Design review of a minibinder against shikimate kinase

Target, shikimate kinase from Ferroacidibacillus organovorans: MWISLIGFTGSGKSTVGRALGSSYGLLCYDLDAWIERKAGERIPTLFARYGETHFRKLEHEILKDLLDHYTPGVLVTGGGAVLMEENRLQMQEKSFVVSLRVPLAIIRERLRNDRQRPLLQGGNFDERLSALYFEREKHYQFAHLLLERTDTVHDIHRIYGSFLDHLVKFH

Starting binder, 84 residues: MAKKKTKKEKIEEEKETYSFSIDVLERALKKGLFEGVPKKDLKKLKKKFKKMKKLEKKAEKTGKYDFEPLYKLFRFVWKLLPSP

Computed backbone of the complex, before any changes:
């Protein structure tokens, strides 16, 4: 069974996913990196060239392929993967889904100097970030575990322990 | 900025994390999660688990929690989990 990490941009999904890999020996899969590798293009270019609908379809196809055909490990998702219901259903069925939650204030500090995020550009950064953060929160409710982040060492033990409990309950 | 934790608070979190991880693995063993695993591997897992419980008792007395033995145990556990 897979472990899927979801959460808002800046929640540390990649950091936690790599720590699970390095500490517990799990394979760590970055969905966005797999999308770029398969498409041969960077995600911003895919959005600009083909639009969001095409990107979400490609994202869904690669997510499904990973969950169905690759050796189980940790799947790190982009912040928008949860927007498609089919992705939520696939992750919930085929993995233990962990939502990483970080307070908005901390997200704001992590993203303040990030000029590479189109949705946060054009002025009124704090207002745009807040609107996006709360819009996305409802899409994380399908997770098996809501993890309020603390430190990475504590977080990975809580994830792995909760994953074993999940397996025991459904054994 | 998030408030920095005291040394006592960090040790208590480490104690709770360590205890939770061991308790979950104990439940998994008792509920038969690993019964389909080769008998050699199950025996090895139980032996490693007993050693880990002794390390937990020592850590509770000293207040020093070493997570590397716990990581090694759970790396072994991951290899034994049922196929998806």
């Amino acid at each position: 069974m897979w472990i899927s990490l979801i959460g808002f941009t800046g929640s540390g999904k990649s950091t936690v996913g790599r720590a699970l890999g390095s500490s517990y020996g799990l394979l760590c899969y970055d969905l966005d990196a797999w999308i770029e590798r398969k498409a041969g293009e960077r995600i911003p270019t895919l959005f600009a060239r083909y639009g969001e609908t095409h990107f979400r379809k490609l994202e869904h196809e690669i997510l499904k392929d990973l969950l169905d055909h690759y050796t189980p490990g940790v799947l790190v998702t982009g912040g928008g993967a949860v927007l498609m219901e089919e992705n939520r259903l696939q992750m919930q069925e085929k993995s233990f889904v962990v939502s990483l939650r970080v307070p908005l204030a901390i997200i704001r500090e992590r993203l303040r100097n990030d000029r590479q995020r189109p949705l946060l550009q054009g002025g009124n950064f704090d207002e745009r970030l807040s609107a996006l953060y709360f819009e996305r929160e409802k899409h994380y409710q399908f997770a098996h575990l809501l993890l309020e982040r603390t430190d990475t060492v504590h977080d990975i033990h809580r994830i792995y322990g909760s994953f074993l409990d999940h397996l025991v309950k459904f054994h | 900025m998030a408030k920095k934790k005291t040394k006592k608070e960090k040790i208590e979190e480490e104690k709770e994390t360590y205890s939770f991880s061991i308790d979950v693995l104990e439940r998994a063993l008792k509920k038969g999660l690993f019964e389909g695993v080769p008998k050699k591997d199950l025996k090895k897992l139980k032996k490693k688990f007993k050693k880990m419980k002794k390390l937990e008792k020592k850590a509770e007395k000293t207040g020093k929690y070493d997570f590397e033995p716990l990581y090694k145990l759970f790396r072994f556990v991951w290899k034994l989990l049922p196929s998806p």

The site centers on the target's helical stretch from H154 to V168, with H171 beyond it and S22 to L26 alongside. The binder covers it with helices 1 and 3 and the loop after each. All structures and binding effects here are computed predictions, not measurements. Each candidate is built on and compared with the baseline, the best design so far.

The first candidate is A28L, in helix 1. In silico, its affinity falls far below the baseline's. The binder's A28 only grazes the target's V168, and with leucine no reliable bound structure emerges. The gap may be too narrow for a larger side chain.

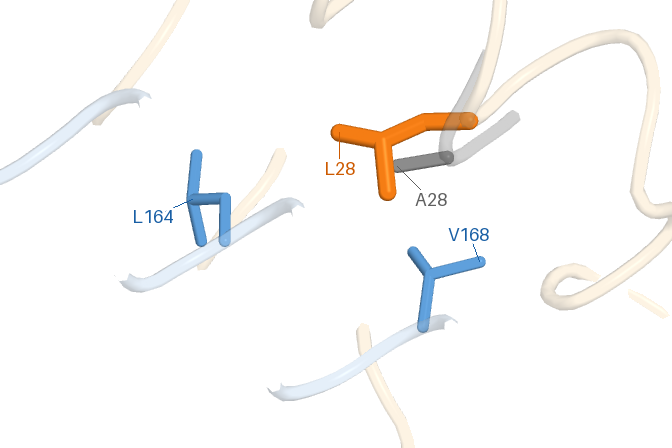
A28L beside the target's L164 and V168, with the old side chain gray, the new one orange and target residues blue. Here and below, any dashes link polar atoms that lie close in one sampled model; a bond that most other predictions lack is treated as absent in the text.

The next candidate pairs F20A in helix 1 with L33I in the following loop. Predicted binding is weaker. The binder's F20 lies against the target's R158 and G161, whereas alanine keeps no steady contact. Isoleucine retains the target's L167 but trades H171 for V168. Losing the ring is a plausible cost, though the changes cannot be separated.

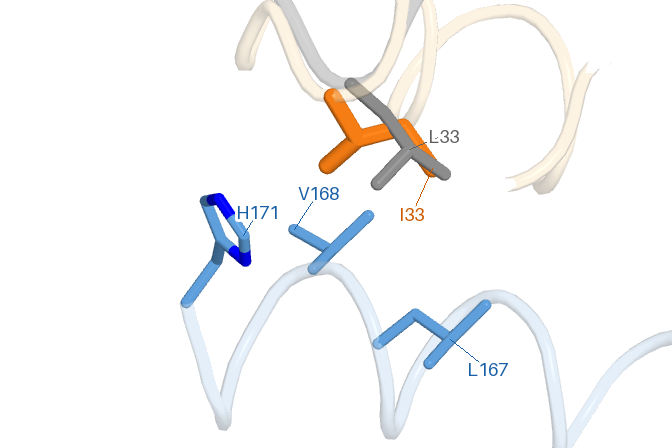
L33I with the target's L167, V168 and H171.

With V77Y, in helix 3, the binder is expected to bind much worse. Valine rests against the target's L164, while the tyrosine variant cannot be placed with confidence. A bulky ring probably does not fit here.

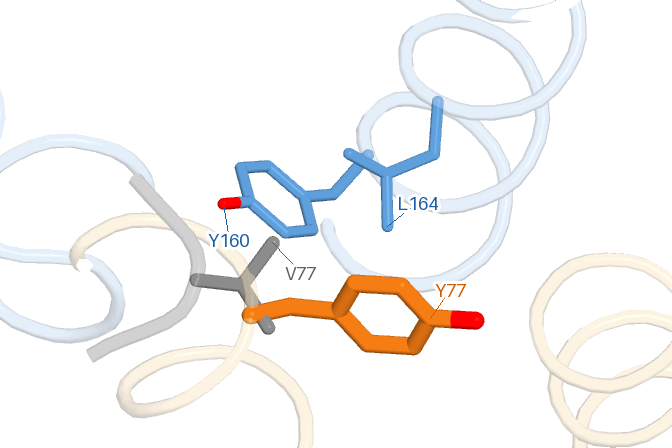
V77Y near the target's Y160 and L164.

L33I returns with F74R, in helix 3, and computed affinity drops sharply. The binder's L33 meets the target's L167 and H171, and its F74 meets Y24 and Y160, but the variant has no dependable pose. A charge among aromatic rings could be costly, although F74R is not tested alone.

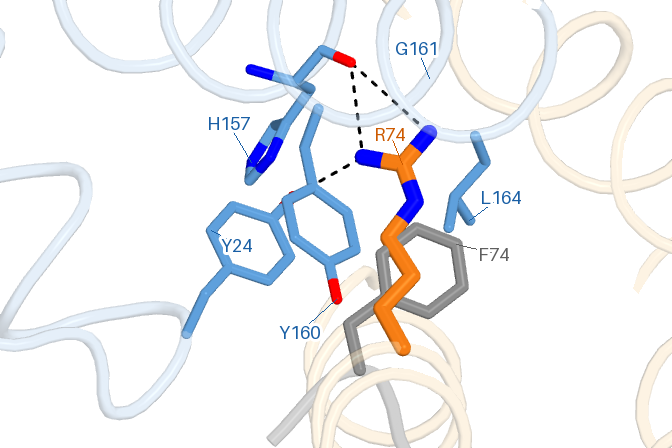
F74R among the target's Y24, H157, Y160, G161 and L164.

Modelled binding for V24L, in helix 1, is weaker than the baseline's. Valine touches the target's G161, L164 and D165; leucine touches Y160 and G161, and the whole binder shifts. Its K31 gains a salt bridge to the target's D165, but its T17 loses a hydrogen bond to H154. The longer side chain seems to push the helix out of place.

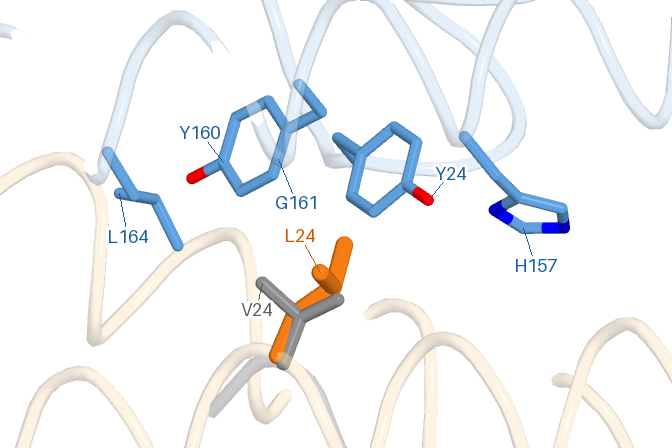
V24L, with the old binder laid onto the new pose, near the target's Y24, H157, Y160, G161 and L164.

As for F74N, the binder is predicted to bind worse. Asparagine keeps phenylalanine's contacts with the target's Y24 and Y160, including the backbone hydrogen bond to Y160. The contacts alone do not explain the decline, but a small polar amide presumably suits these rings less well than another ring does.

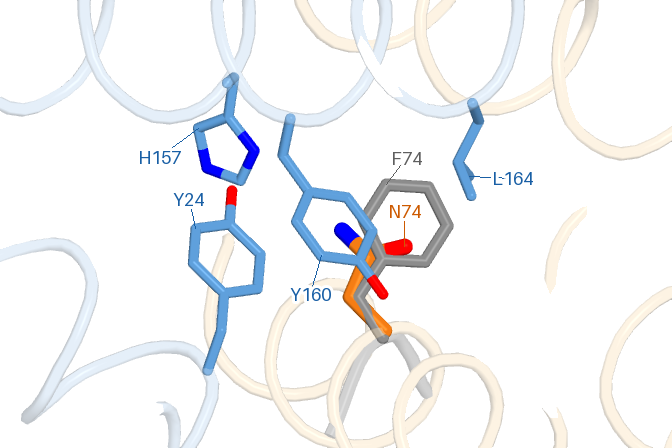
F74N with the target's Y24, H157, Y160 and L164.

Combining K31R in helix 1 with F74N also lowers computed affinity. Arginine meets the target's V168 as lysine does, and asparagine keeps the same neighbors. The binder's Y71 loses the target's Y24, and its R75 loses a hydrogen bond to the S22 backbone. K31R evidently does not rescue F74N.

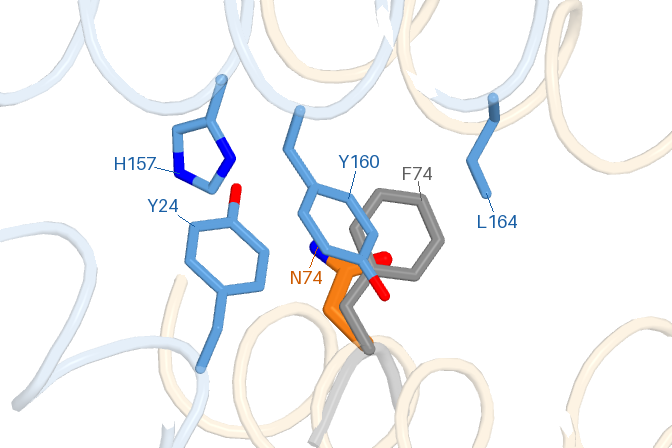
F74N in the K31R combination, near the target's Y24, H157, Y160 and L164.

Predicted binding for Y71M, in helix 3, is stronger than the baseline's. Methionine touches the target's S23, Y24 and H157, just as tyrosine does. Elsewhere, the binder's F20 gains the target's S162 while its L70 loses H157. A flexible chain may settle more easily than a rigid ring, though the contacts offer no clear reason. Y71M enters the baseline.

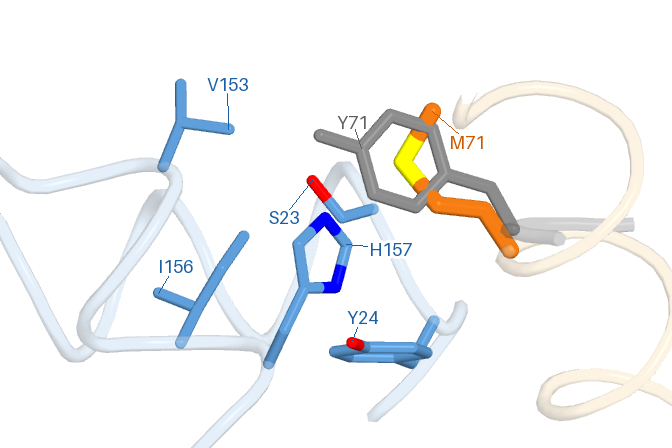
Y71M among the target's S23, Y24, V153, I156 and H157.

With E13H and F20Q, both in helix 1, the binder is expected to bind much worse. Histidine removes a like-charge pairing with the target's D151, keeps H154 and hydrogen-bonds to T150. Glutamine, however, gives up the ring's contacts with the target's R158, G161 and S162. That loss may outweigh any electrostatic relief, but neither change is isolated.

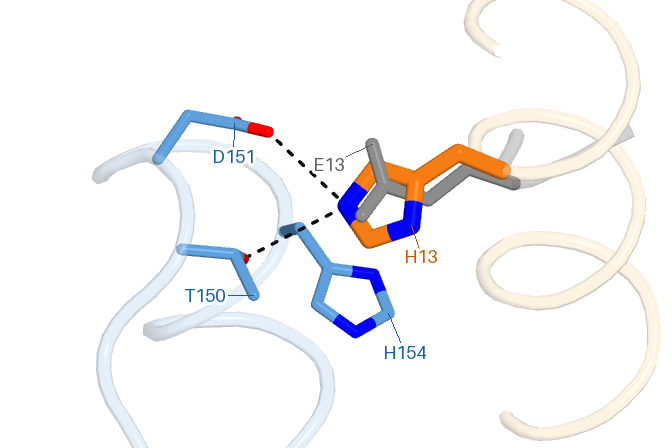
E13H beside the target's T150, D151 and H154.

K31P with F67Y, in helix 3, reduces computed affinity greatly. Tyrosine stays against the target's H157, as phenylalanine does. Proline loses lysine's contact with the target's V168 and the backbone hydrogen bond to H171 seen in this baseline. Proline could distort the end of helix 1, although F67Y may share the cost.

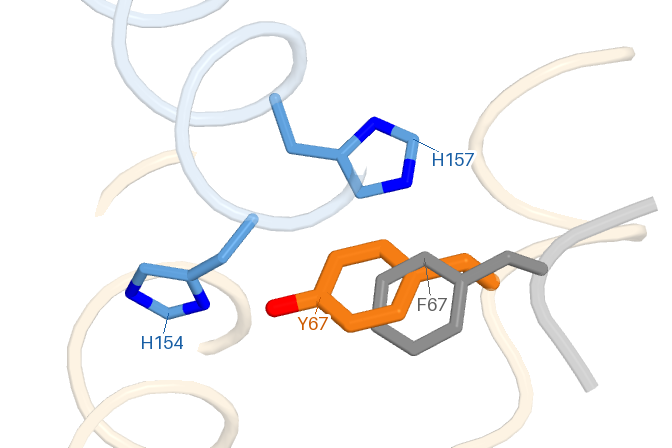
F67Y beside the target's H154 and H157.

Modelled binding for V24S is stronger. In this baseline valine touches the target's L164 and D165, whereas serine sits against G161. The binder's L70 regains the target's H157 as its M71 lets go. Glycine has no side chain, so a small residue opposite it may let the helices approach closely, which also fits the V24L result. V24S is carried forward.

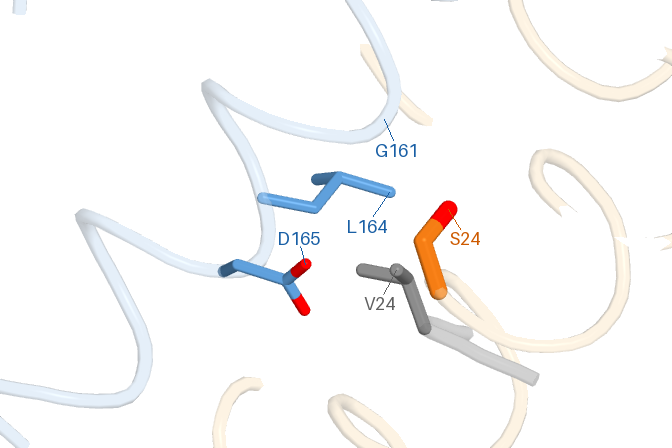
V24S facing the target's G161, L164 and D165.

As for L81W, in the loop after helix 3, predicted binding ends up much worse. Leucine touches the target's F163 and L167; tryptophan keeps L167 but exchanges F163 for L164. The broad ring probably cannot occupy leucine's niche.

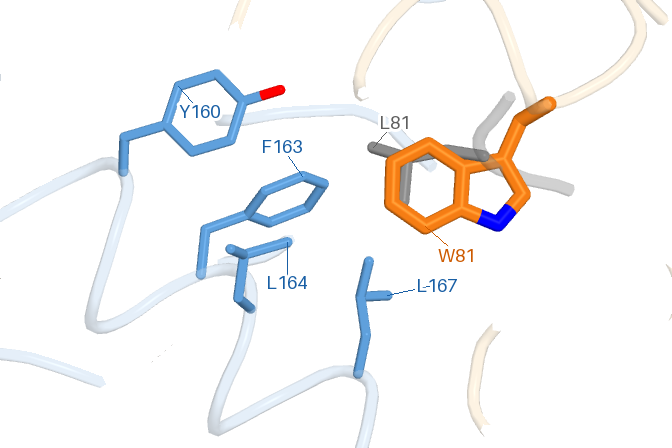
L81W among the target's Y160, F163, L164 and L167.

In silico, V77I lowers affinity. Valine now rests against the target's Y160, and isoleucine does too. The binder's S24 gains a hydrogen bond to the target's G161 backbone, but its L25 loses L164. Taken with V77Y, this suggests little spare room at position 77.

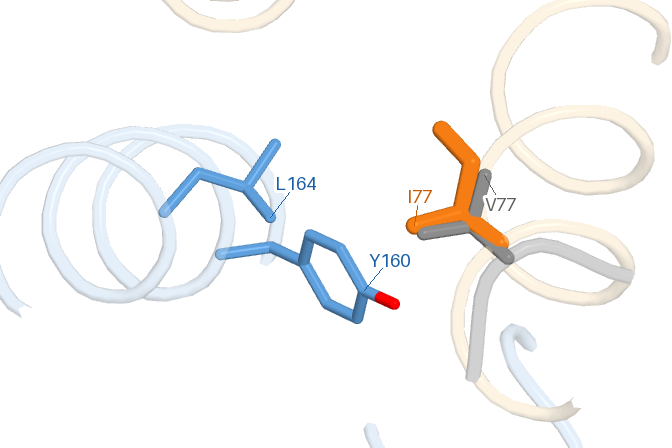
V77I near the target's Y160 and L164.

Predicted binding for S24V with L33F is weaker than the baseline's. Valine moves from the target's G161 back to L164 and D165, while phenylalanine adds V168 to leucine's contacts with L167 and H171. Undoing the serine could account for the decline, so the effect of L33F remains open.

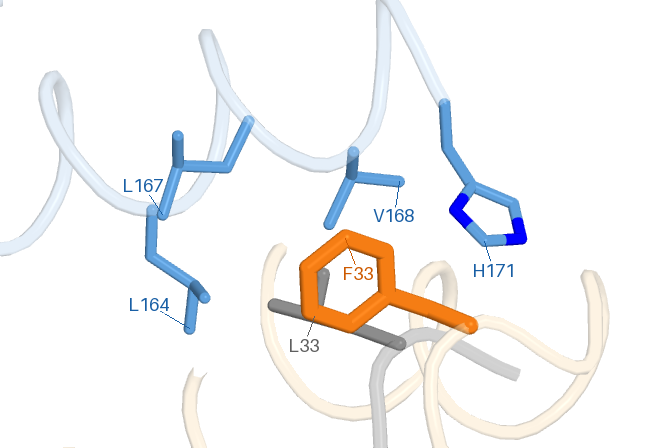
L33F with the target's L164, L167, V168 and H171.

With F20Y and L33T, the binder is expected to bind far worse. Tyrosine hydrogen-bonds to the target's S162 and D165 but leaves R158. Threonine loses the target's L167 and only brushes V168 and H171. The new hydrogen bonds apparently cannot offset the lost packing, and either change could be responsible.

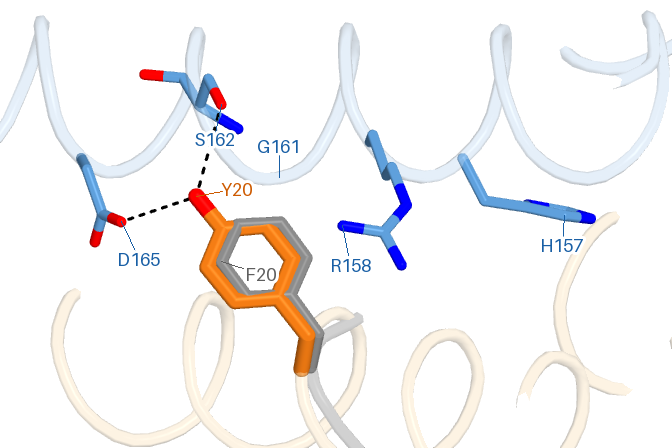
F20Y near the target's H157, R158, G161, S162 and D165.

F20I alone cuts computed affinity steeply. Phenylalanine covers the target's R158 and G161, whereas isoleucine just skims R158. Being hydrophobic is not enough here: a flat ring likely covers the exposed surface at glycine better than a branched chain can.

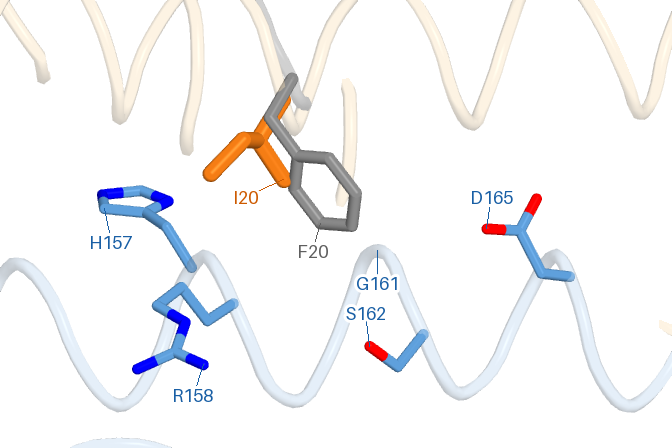
F20I near the target's H157, R158, G161, S162 and D165.

Modelled binding for M1L, at the binder's N-terminus, with E14D, in helix 1, is stronger. Methionine has no steady contact, and leucine only grazes the target's I106. The shorter aspartate turns glutamate's faint contact with the target's H154 into a hydrogen bond. The binder's K5 also gains a salt bridge to the target's D151, and its E13 a hydrogen bond to T150. This polar network may explain the gain, but neither change can be credited alone. Both are kept.

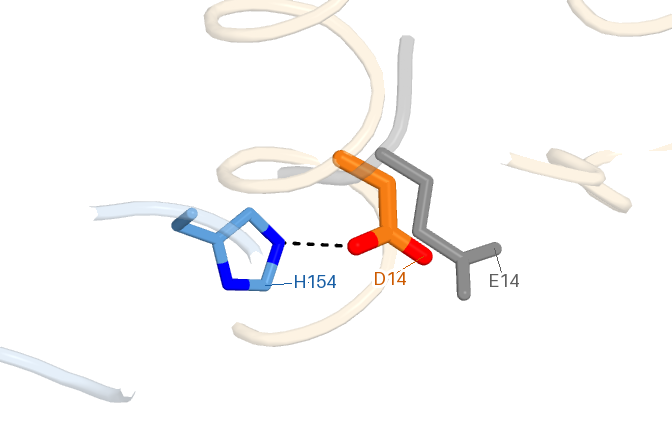
E14D beside the target's H154.

The best design overall carries M1L, E14D, V24S and Y71M. It is predicted to bind far better than the starting binder, and its interface is modelled with confidence.

Final binder: LAKKKTKKEKIEEDKETYSFSIDSLERALKKGLFEGVPKKDLKKLKKKFKKMKKLEKKAEKTGKYDFEPLMKLFRFVWKLLPSP

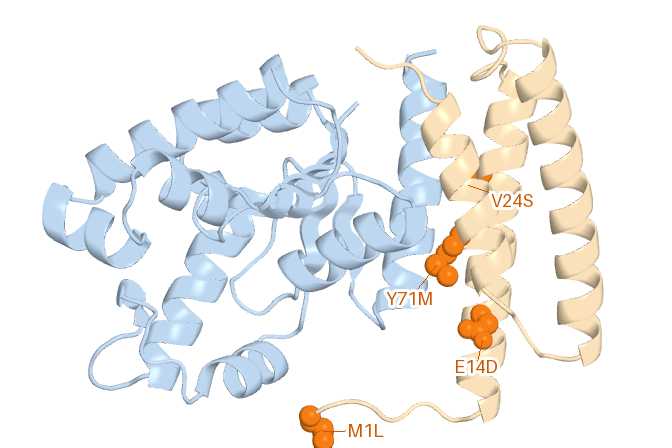
The final complex, with the target pale blue, the binder pale orange and side chains that differ from the start as orange spheres.

Against this target, the predictions favor a closely fitted, largely hydrophobic center. On helix 1, they favor phenylalanine at binder position 20, over the target's R158 and G161, and a small serine at 24, opposite G161. On helix 3 and its loop, they favor methionine at 71, phenylalanine at 74, valine at 77 and leucine at 81, across the target's S23, Y24, Y160, F163 and L167. The binder's W78 lies in the same patch but is untested, and its L33, against the target's L167 and H171, is only ever changed in combination.

At the rim, the best model pairs the binder's K5, D14 and R27 with the target's D151, H154 and D165, respectively. The predictions argue against extra bulk at binder positions 24, 28, 77 and 81, a polar residue at 74, and giving up the ring at 20. Added hydrogen bonds do not appear to make up for a poorer fit in the center.